Student: A loop phenylalanine sits in the middle of this site on an EfeO-type cupredoxin-like domain-containing protein from Alphaproteobacteria.

The target is: MPAILRFILPALLLALWSPGAMAADEVLVKLTIKDHRFIPERLEIPAKTKVVLLIKNEDSEPEEFECLPLRREKIVFPGAEIRVVLGKVDPGEYPFFGEYHEATAKGMIIAR

The starting 75-residue minibinder is: SEEEEDEAELRRLAASGMSPEEVERLKKRERREAVDFVMGLVRAAGEDPREYFAENSEEGQRLMLREFARRLRAQ

Backbone model:
């Protein structure tokens, strides 16, 4: 386990003890990169809810998740899983793509 | 914080006379170069990239890319 994660542990315990009115209701949504594609291509999330994307890159090549309407972009190295914090998203459709494989790596976030 | 560092970088680049669009293109190019360099090192060492990066934290990966990008700009 990386040393940085060891130093974060006390903060995680404090977050678990926080009053329930603070940020206990975030939703984790998984998105996978495989064969230069996003799975699923149509990713449903609850609108007006704190959402965090967990993006796992199962390929041997790097990728960059980009969702321009939500102003989010992050590198995902091969085999890595990253968090993309979306926060509360208004209802709507938000296209995203993979900058390293734009021809195949495309999708849509659907917030309802 | 990461947001404060990003703002400082944007101010520095704007002082150089670059438009916001030019700044964004430069940042993306530098990011791509840093990723490609790291991938090259891992492959040159004979490592399987998926195994190598599966052990790294997201924070550690981000810090490594930012530090490498700073080194490229300093040269």
């Amino acid at each position: 386990m990386p040393a940085i994660l060891r130093f974060i542990l006390p903060a995680l315990l404090l977050a678990l003890w926080s009053p329930g009115a603070m940020a206990a209701d975030e939703v984790l949504v998984k998105l996978t990169i495989k064969d230069h594609r996003f799975i699923p291509e149509r990713l449903e999330i609850p609108a007006k809810t704190k959402v965090v994307l967990l993006i796992k890159n199962e390929d041997s090549e790097p990728e960059e998740f980009e969702c321009l309407p939500l102003r989010r972009e992050k590198i995902v190295f091969p085999g890595a899983e990253i968090r993309v914090v979306l926060g509360k998203v208004d209802p709507g459709e938000y296209p995203f793509f993979g900058e390293y494989h734009e021809a195949t790596a495309k999708g849509m976030i659907i917030a309802r | 914080s990461e947001e404060e560092e990003d703002e400082a970088e944007l101010r520095r680049l704007a002082a150089s006379g670059m438009s916001p669009e030019e700044v964004e293109r430069l940042k993306k190019r530098e990011r791509r170069e840093a990723v490609d360099f790291v991938m090259g090192l891992v492959r040159a060492a004979g490592e399987d990239p998926r195994e190598y990066f599966a052990e790294n934290s997201e924070e550690g990966q981000r810090l490594m890319l930012r530090e490498f990008a700073r080194r490229l700009r300093a040269q």

Tutor: That is target F77, with P62, I75 and P78 nearby and an acidic patch of E64, E66, E73 and E99 alongside. Binder helices 2 and 3 cover this surface. Every structure and outcome here is computed, with nothing measured in a lab.

Student: Binder D36 grazes target Y100, and F53 rests on target F77 and P78. Does D36V/F53M bind more tightly or more loosely?

Tutor: Far more loosely, by prediction. No reliable pose emerges, and this pair alone cannot apportion the blame.

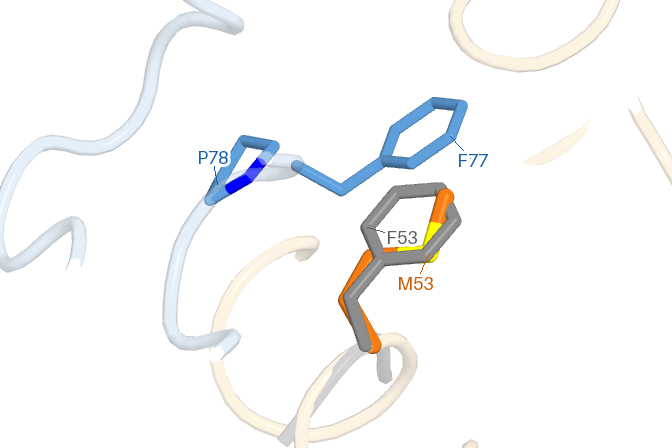
F53M overlaid on the earlier pose, with the old side chain gray, the new one orange, and target F77 and P78 blue. Each close-up shows one of several predicted models, with close polar atoms joined by dashes; the description keeps to bonds found in a majority of the models.

Student: What does F53K, replacing that same ring, do to affinity?

Tutor: It sharply reduces predicted affinity, leaving no dependable pose. Burying a charge against target F77 and P78 is probably costly.

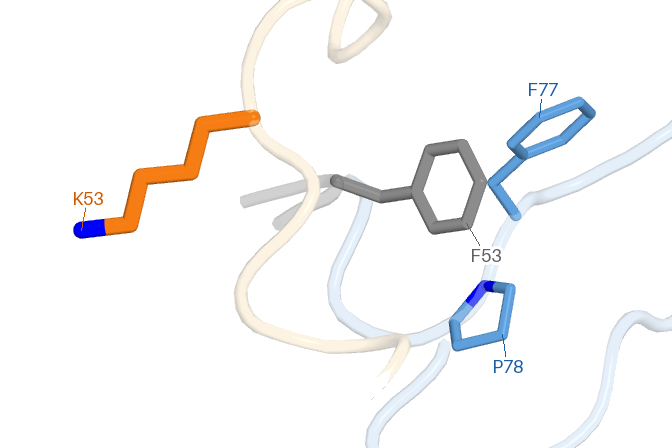
F53K beside target F77 and P78.

Student: Binder A54 skims target P78 and G79, while E58 pairs with target K74, touches I82 and hydrogen-bonds to the R83 backbone. Would A54W/E58Y help?

Tutor: Probably not; it looks worse. The pose shifts and W54 finds no steady partner. Y58 lies against target K74 and I82, but the lost salt bridge and hydrogen bond may matter.

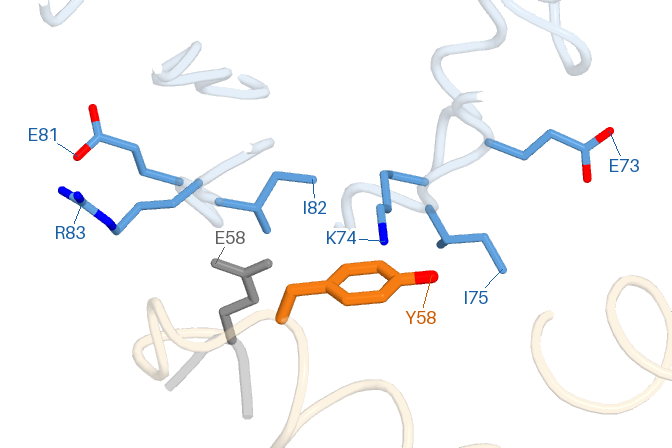
E58Y near target K74, I82 and R83.

Student: Binder R50, on helix 3, lies across target D59, S60, P78 and G79. Is R50W tighter or looser?

Tutor: Neither; predicted affinity is about the same. Tryptophan still covers target P78 and G79 and hydrogen-bonds to the backbone of target E58, apparently an even trade. The starting sequence remains the working design.

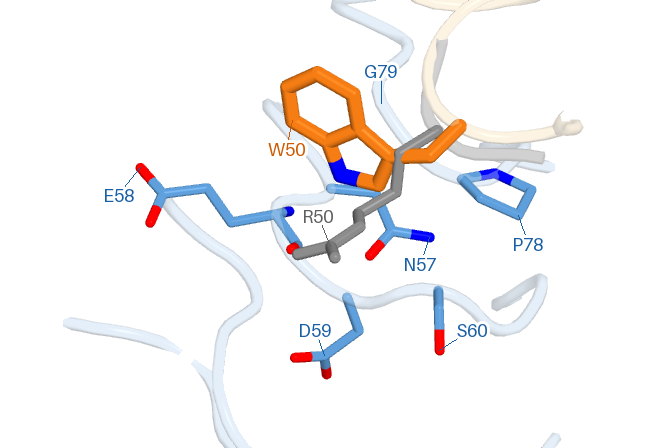
R50W near target E58, P78 and G79.

Student: What does F53M alone do, where the ring meets target F77 and P78?

Tutor: It reduces modelled affinity. Methionine reaches both residues, but probably fits them less well than a flat ring. The larger drop with D36V/F53M suggests D36V adds harm there.

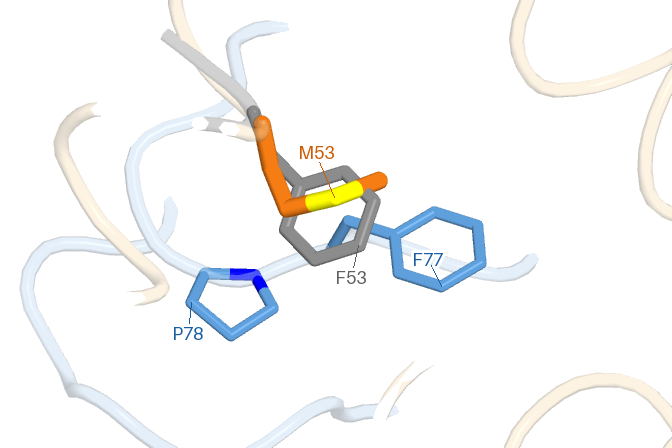
F53M beside target F77 and P78.

Student: Would R50P improve on arginine's contact with those target loops?

Tutor: Probably not; it looks far worse, with no trustworthy pose. Proline lacks the reach and may disturb helix 3.

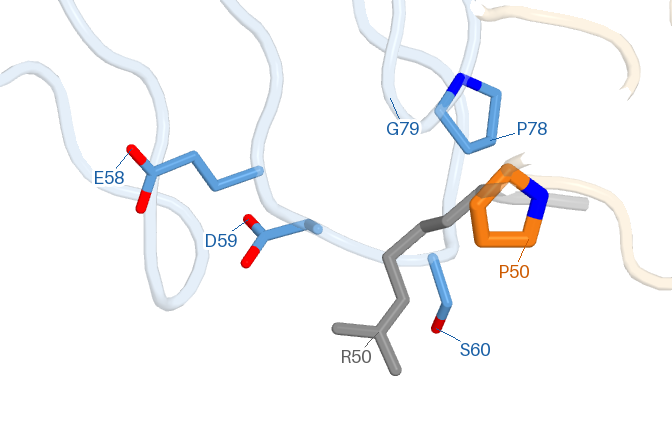
R50P overlaid on the earlier pose, near target D59, S60 and P78.

Student: Binder V35, on helix 2, nestles among target P62, I75 and F77. Is V35L tighter or looser?

Tutor: Looser, in the prediction. Leucine also reaches target Y100, but binder V38 and M39 lose target F77. The extra bulk seems to prop its neighbours away.

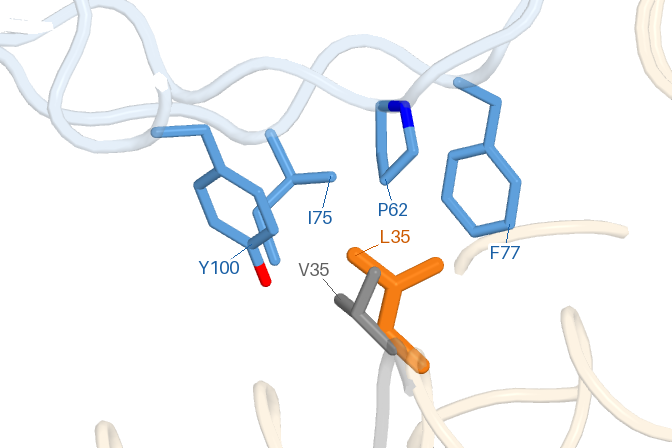
V35L among target P62, I75, F77 and Y100.

Student: Binder E24 sits near the like-charged target E73, and S57 has no steady partner. What does E24R/S57N do to affinity?

Tutor: It leaves predicted affinity about level. Neither new residue holds a contact, so relieving that repulsion seems to buy little.

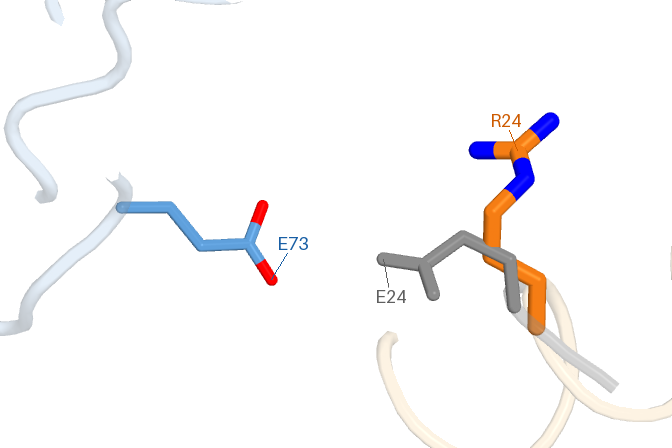
E24R near target E73.

Student: Binder E55, on helix 3, makes no lasting target contact. Would E55D help?

Tutor: Probably not; it looks unchanged. Aspartate keeps the charge and is equally uninvolved.

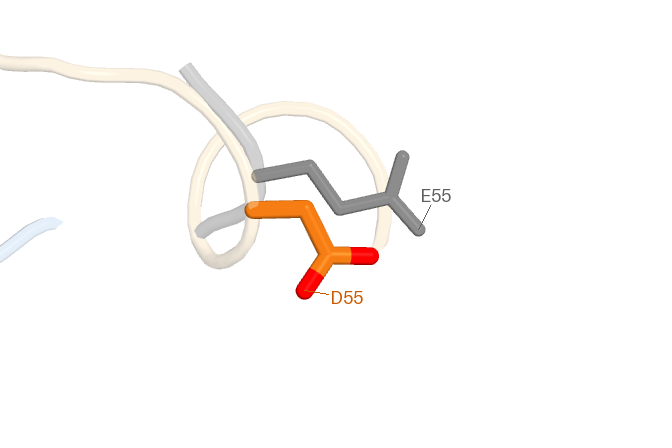
E55D, with the old binder overlaid on the new pose and no target residue nearby.

Student: Binder K28 forms salt bridges with target E66, E73 and E99, and V35 occupies its hydrophobic niche. Is K28E/V35I tighter or looser?

Tutor: Looser, as modelled. E28 faces the acidic patch with the same charge, while I35 adds target Y100 and binder V38 loses target F77. Repulsion and crowding could both contribute.

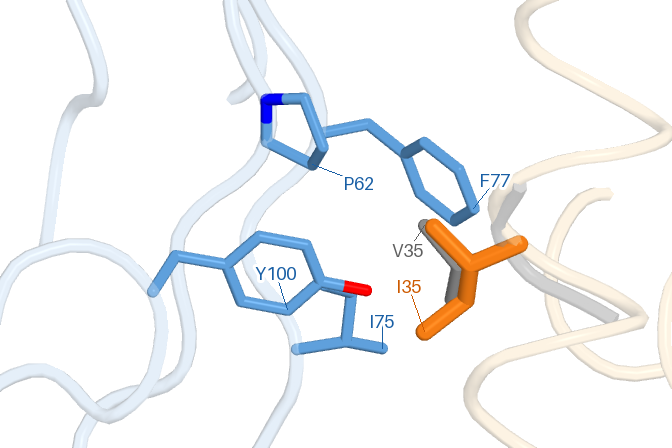
V35I among target P62, I75, F77 and Y100.

Student: What does E55F do at that noncontacting position?

Tutor: Expected affinity stays about the same. Even a large ring finds no steady partner there.

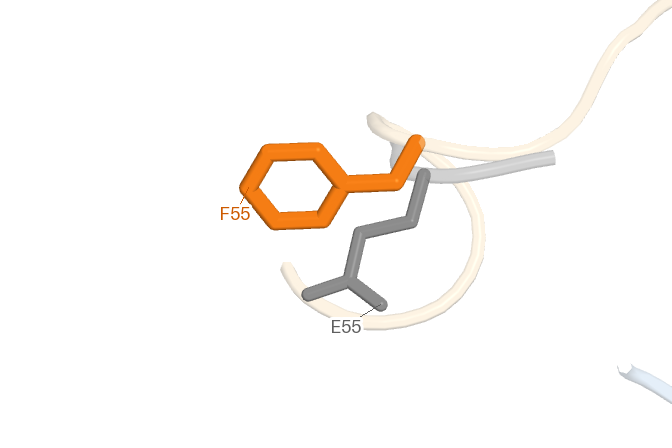
E55F, with the old binder overlaid on the new pose and no target residue nearby.

Student: Would R50D improve the contact with target D59, S60, P78 and G79?

Tutor: Probably not; it looks worse. Aspartate only brushes them. It is likely too short, and target D59 may repel it.

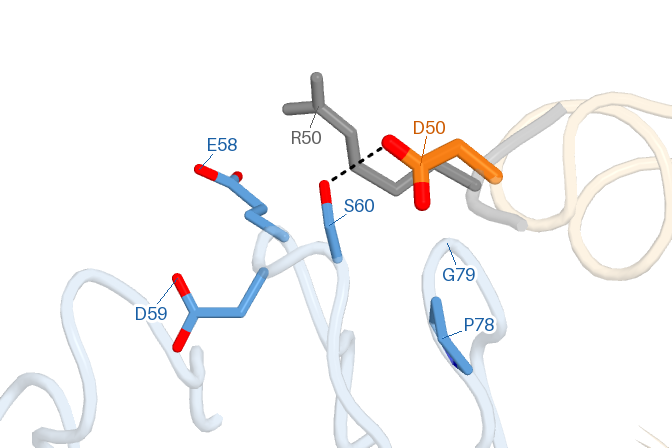
R50D near target D59, S60, P78 and G79.

Student: Neither binder E33, on helix 2, nor L63, on helix 3, steadily touches the target. Is E33P/L63I tighter or looser?

Tutor: Tighter, by prediction, and it becomes the working design. Neither new residue engages the target, but the pose shifts: binder E2 pairs with target K74, and binder F53 and S57 meet target A80, while some other contacts lapse. The benefit seems indirect and cannot be assigned to either substitution.

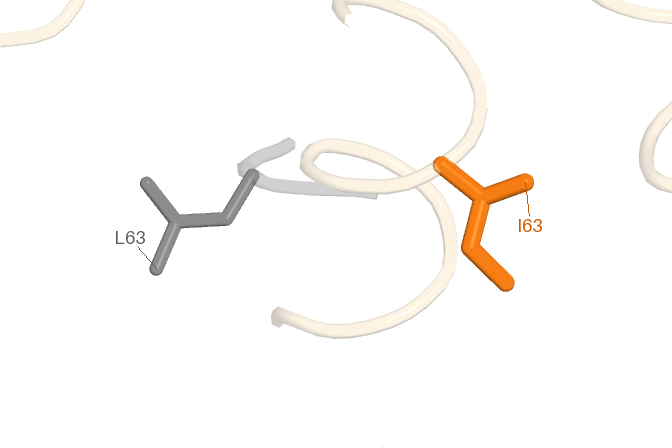
L63I, with the old binder overlaid on the new pose and no target residue nearby.

Student: Binder E24 is still near target E73, and V35 against target P62, I75 and F77. What does E24Q/V35R do?

Tutor: It greatly reduces computed affinity, and no convincing pose remains. A long, charged arginine in that hydrophobic niche is the likelier cause, though it is not tested alone.

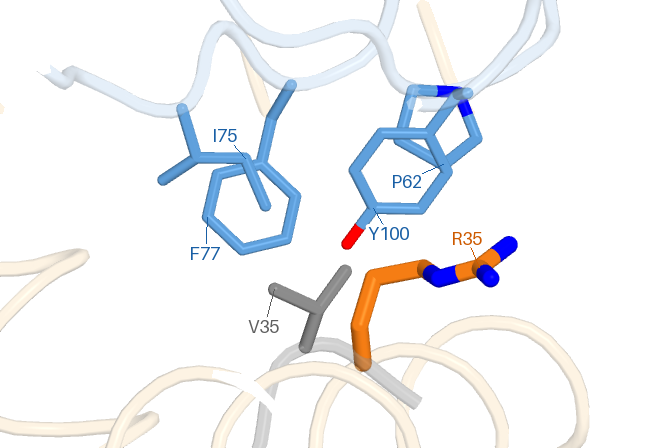
V35R among target P62, I75, F77 and Y100.

Student: Binder R50 now touches target P78 and hydrogen-bonds to the target E58 backbone. Would changing it along with that valine, as V35W/R50Q, help?

Tutor: Probably not; it looks far worse. In a shifted pose, W35 trades target I75 for P78, and Q50 touches target S60 and P78. Binder R31 also loses target I75. Crowding at position 35 is plausible, though R50Q may contribute.

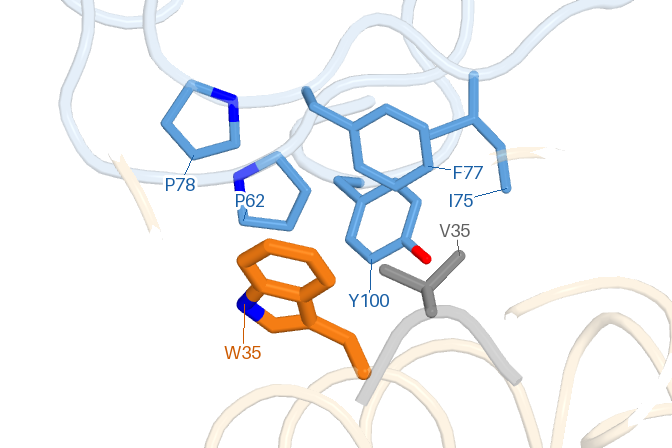
V35W near target P62, I75, F77 and P78.

Student: Binder V38, on helix 2, leans on target F77. Is V38Y tighter or looser?

Tutor: Looser, the prediction says. Tyrosine keeps that contact, but binder M64 loses target I75, perhaps because the ring disrupts nearby packing.

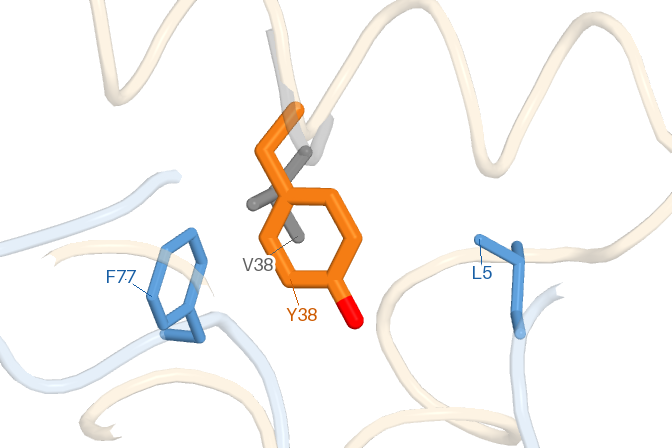
V38Y near target L5 and F77, with the old binder overlaid on the new pose.

Student: Binder E3, on helix 1, touches target R72, while F68, on helix 3, has no steady target partner. What does E3Q/F68L do?

Tutor: It raises predicted affinity, so both join the working design. Neither new residue holds a target contact, and binder E2 loses its bridge to target K74. The contacts do not explain this gain.

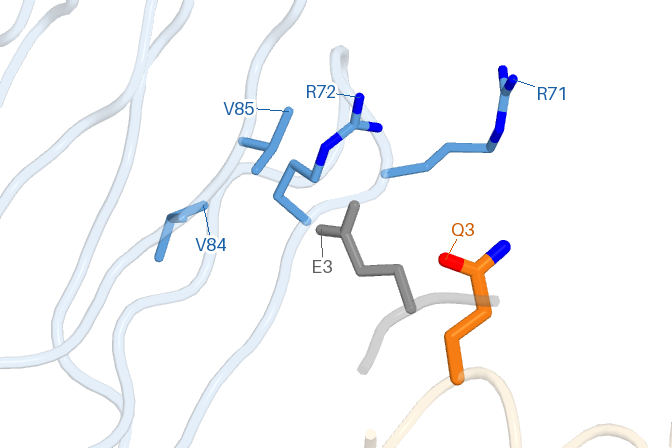
E3Q near target R71, R72, V84 and V85.

Student: Binder D6, also on helix 1, has no lasting target contact. Would D6V help?

Tutor: Probably, yes; it looks better and is carried forward. Valine also stays off the target, but binder K27 gains a salt bridge to target E73, and binder R31 one to target E99. Removing a negative charge may suit this acidic site, or help the helices settle.

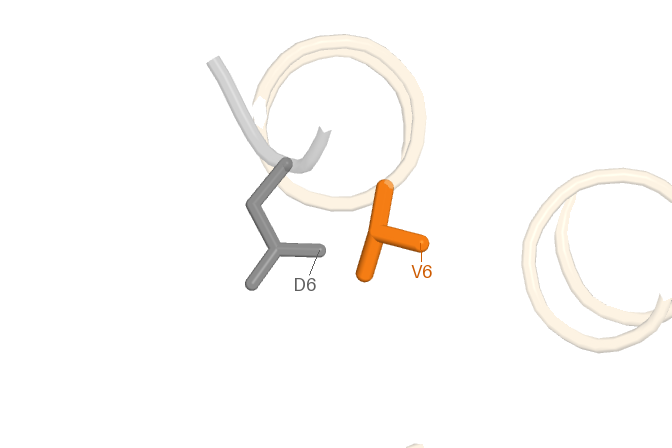
D6V, with no target residue nearby.

Student: Binder R31 bridges to target E64, E73 and E99 and touches I75, while F53 still covers target F77 and P78. Is R31I/F53I tighter or looser?

Tutor: Far looser, as predicted. The pose moves, putting I31 against target P62 and Y100, and I53 against target G79 and A80. Losing the salt bridges and the aromatic packing probably both hurt.

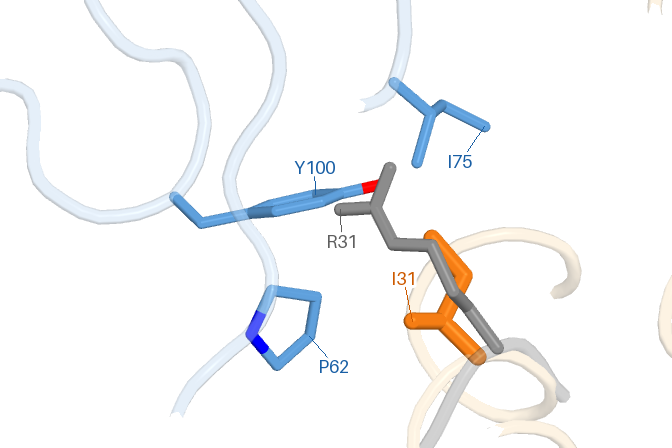
R31I near target P62, I75 and Y100, with the old binder overlaid on the new pose.

Student: Which design comes out best overall?

Tutor: The one carrying E3Q/D6V/E33P/L63I/F68L, predicted to be far better than the start.

Its sequence is: SEQEEVEAELRRLAASGMSPEEVERLKKRERRPAVDFVMGLVRAAGEDPREYFAENSEEGQRIMLRELARRLRAQ

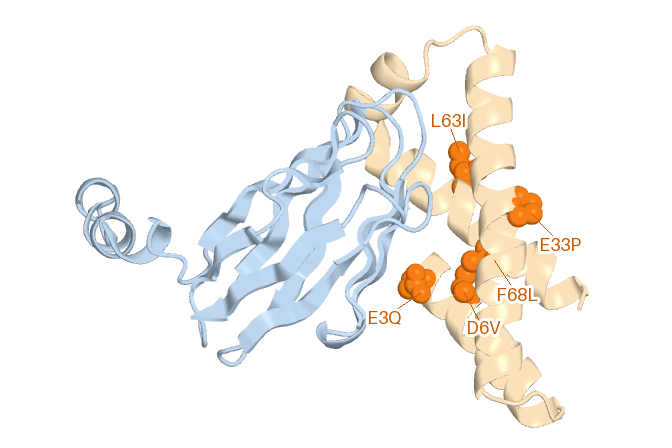
The final complex, with the target pale blue, the binder pale orange and side chains that differ from the start as orange spheres.

Student: So what does this target want from a binder?

Tutor: The predictions favor snug hydrophobic packing around target P62, I75, F77 and P78. The binder supplies it with small valines at 35 and 38, an aromatic F53, and M39 and M64, while its Q61 hydrogen-bonds to the target I75 backbone. They also favor positive binder residues, K27, K28 and R31, facing the acidic patch, and a large side chain at 50, arginine or tryptophan, across the loops.

They argue against extra bulk at binder 35 or 38, replacing the ring at 53, proline or aspartate at 50, and probably acid at 28. The modelled gains come from substitutions that make no steady target contact themselves, so keep the central contacts and vary the scaffold around them.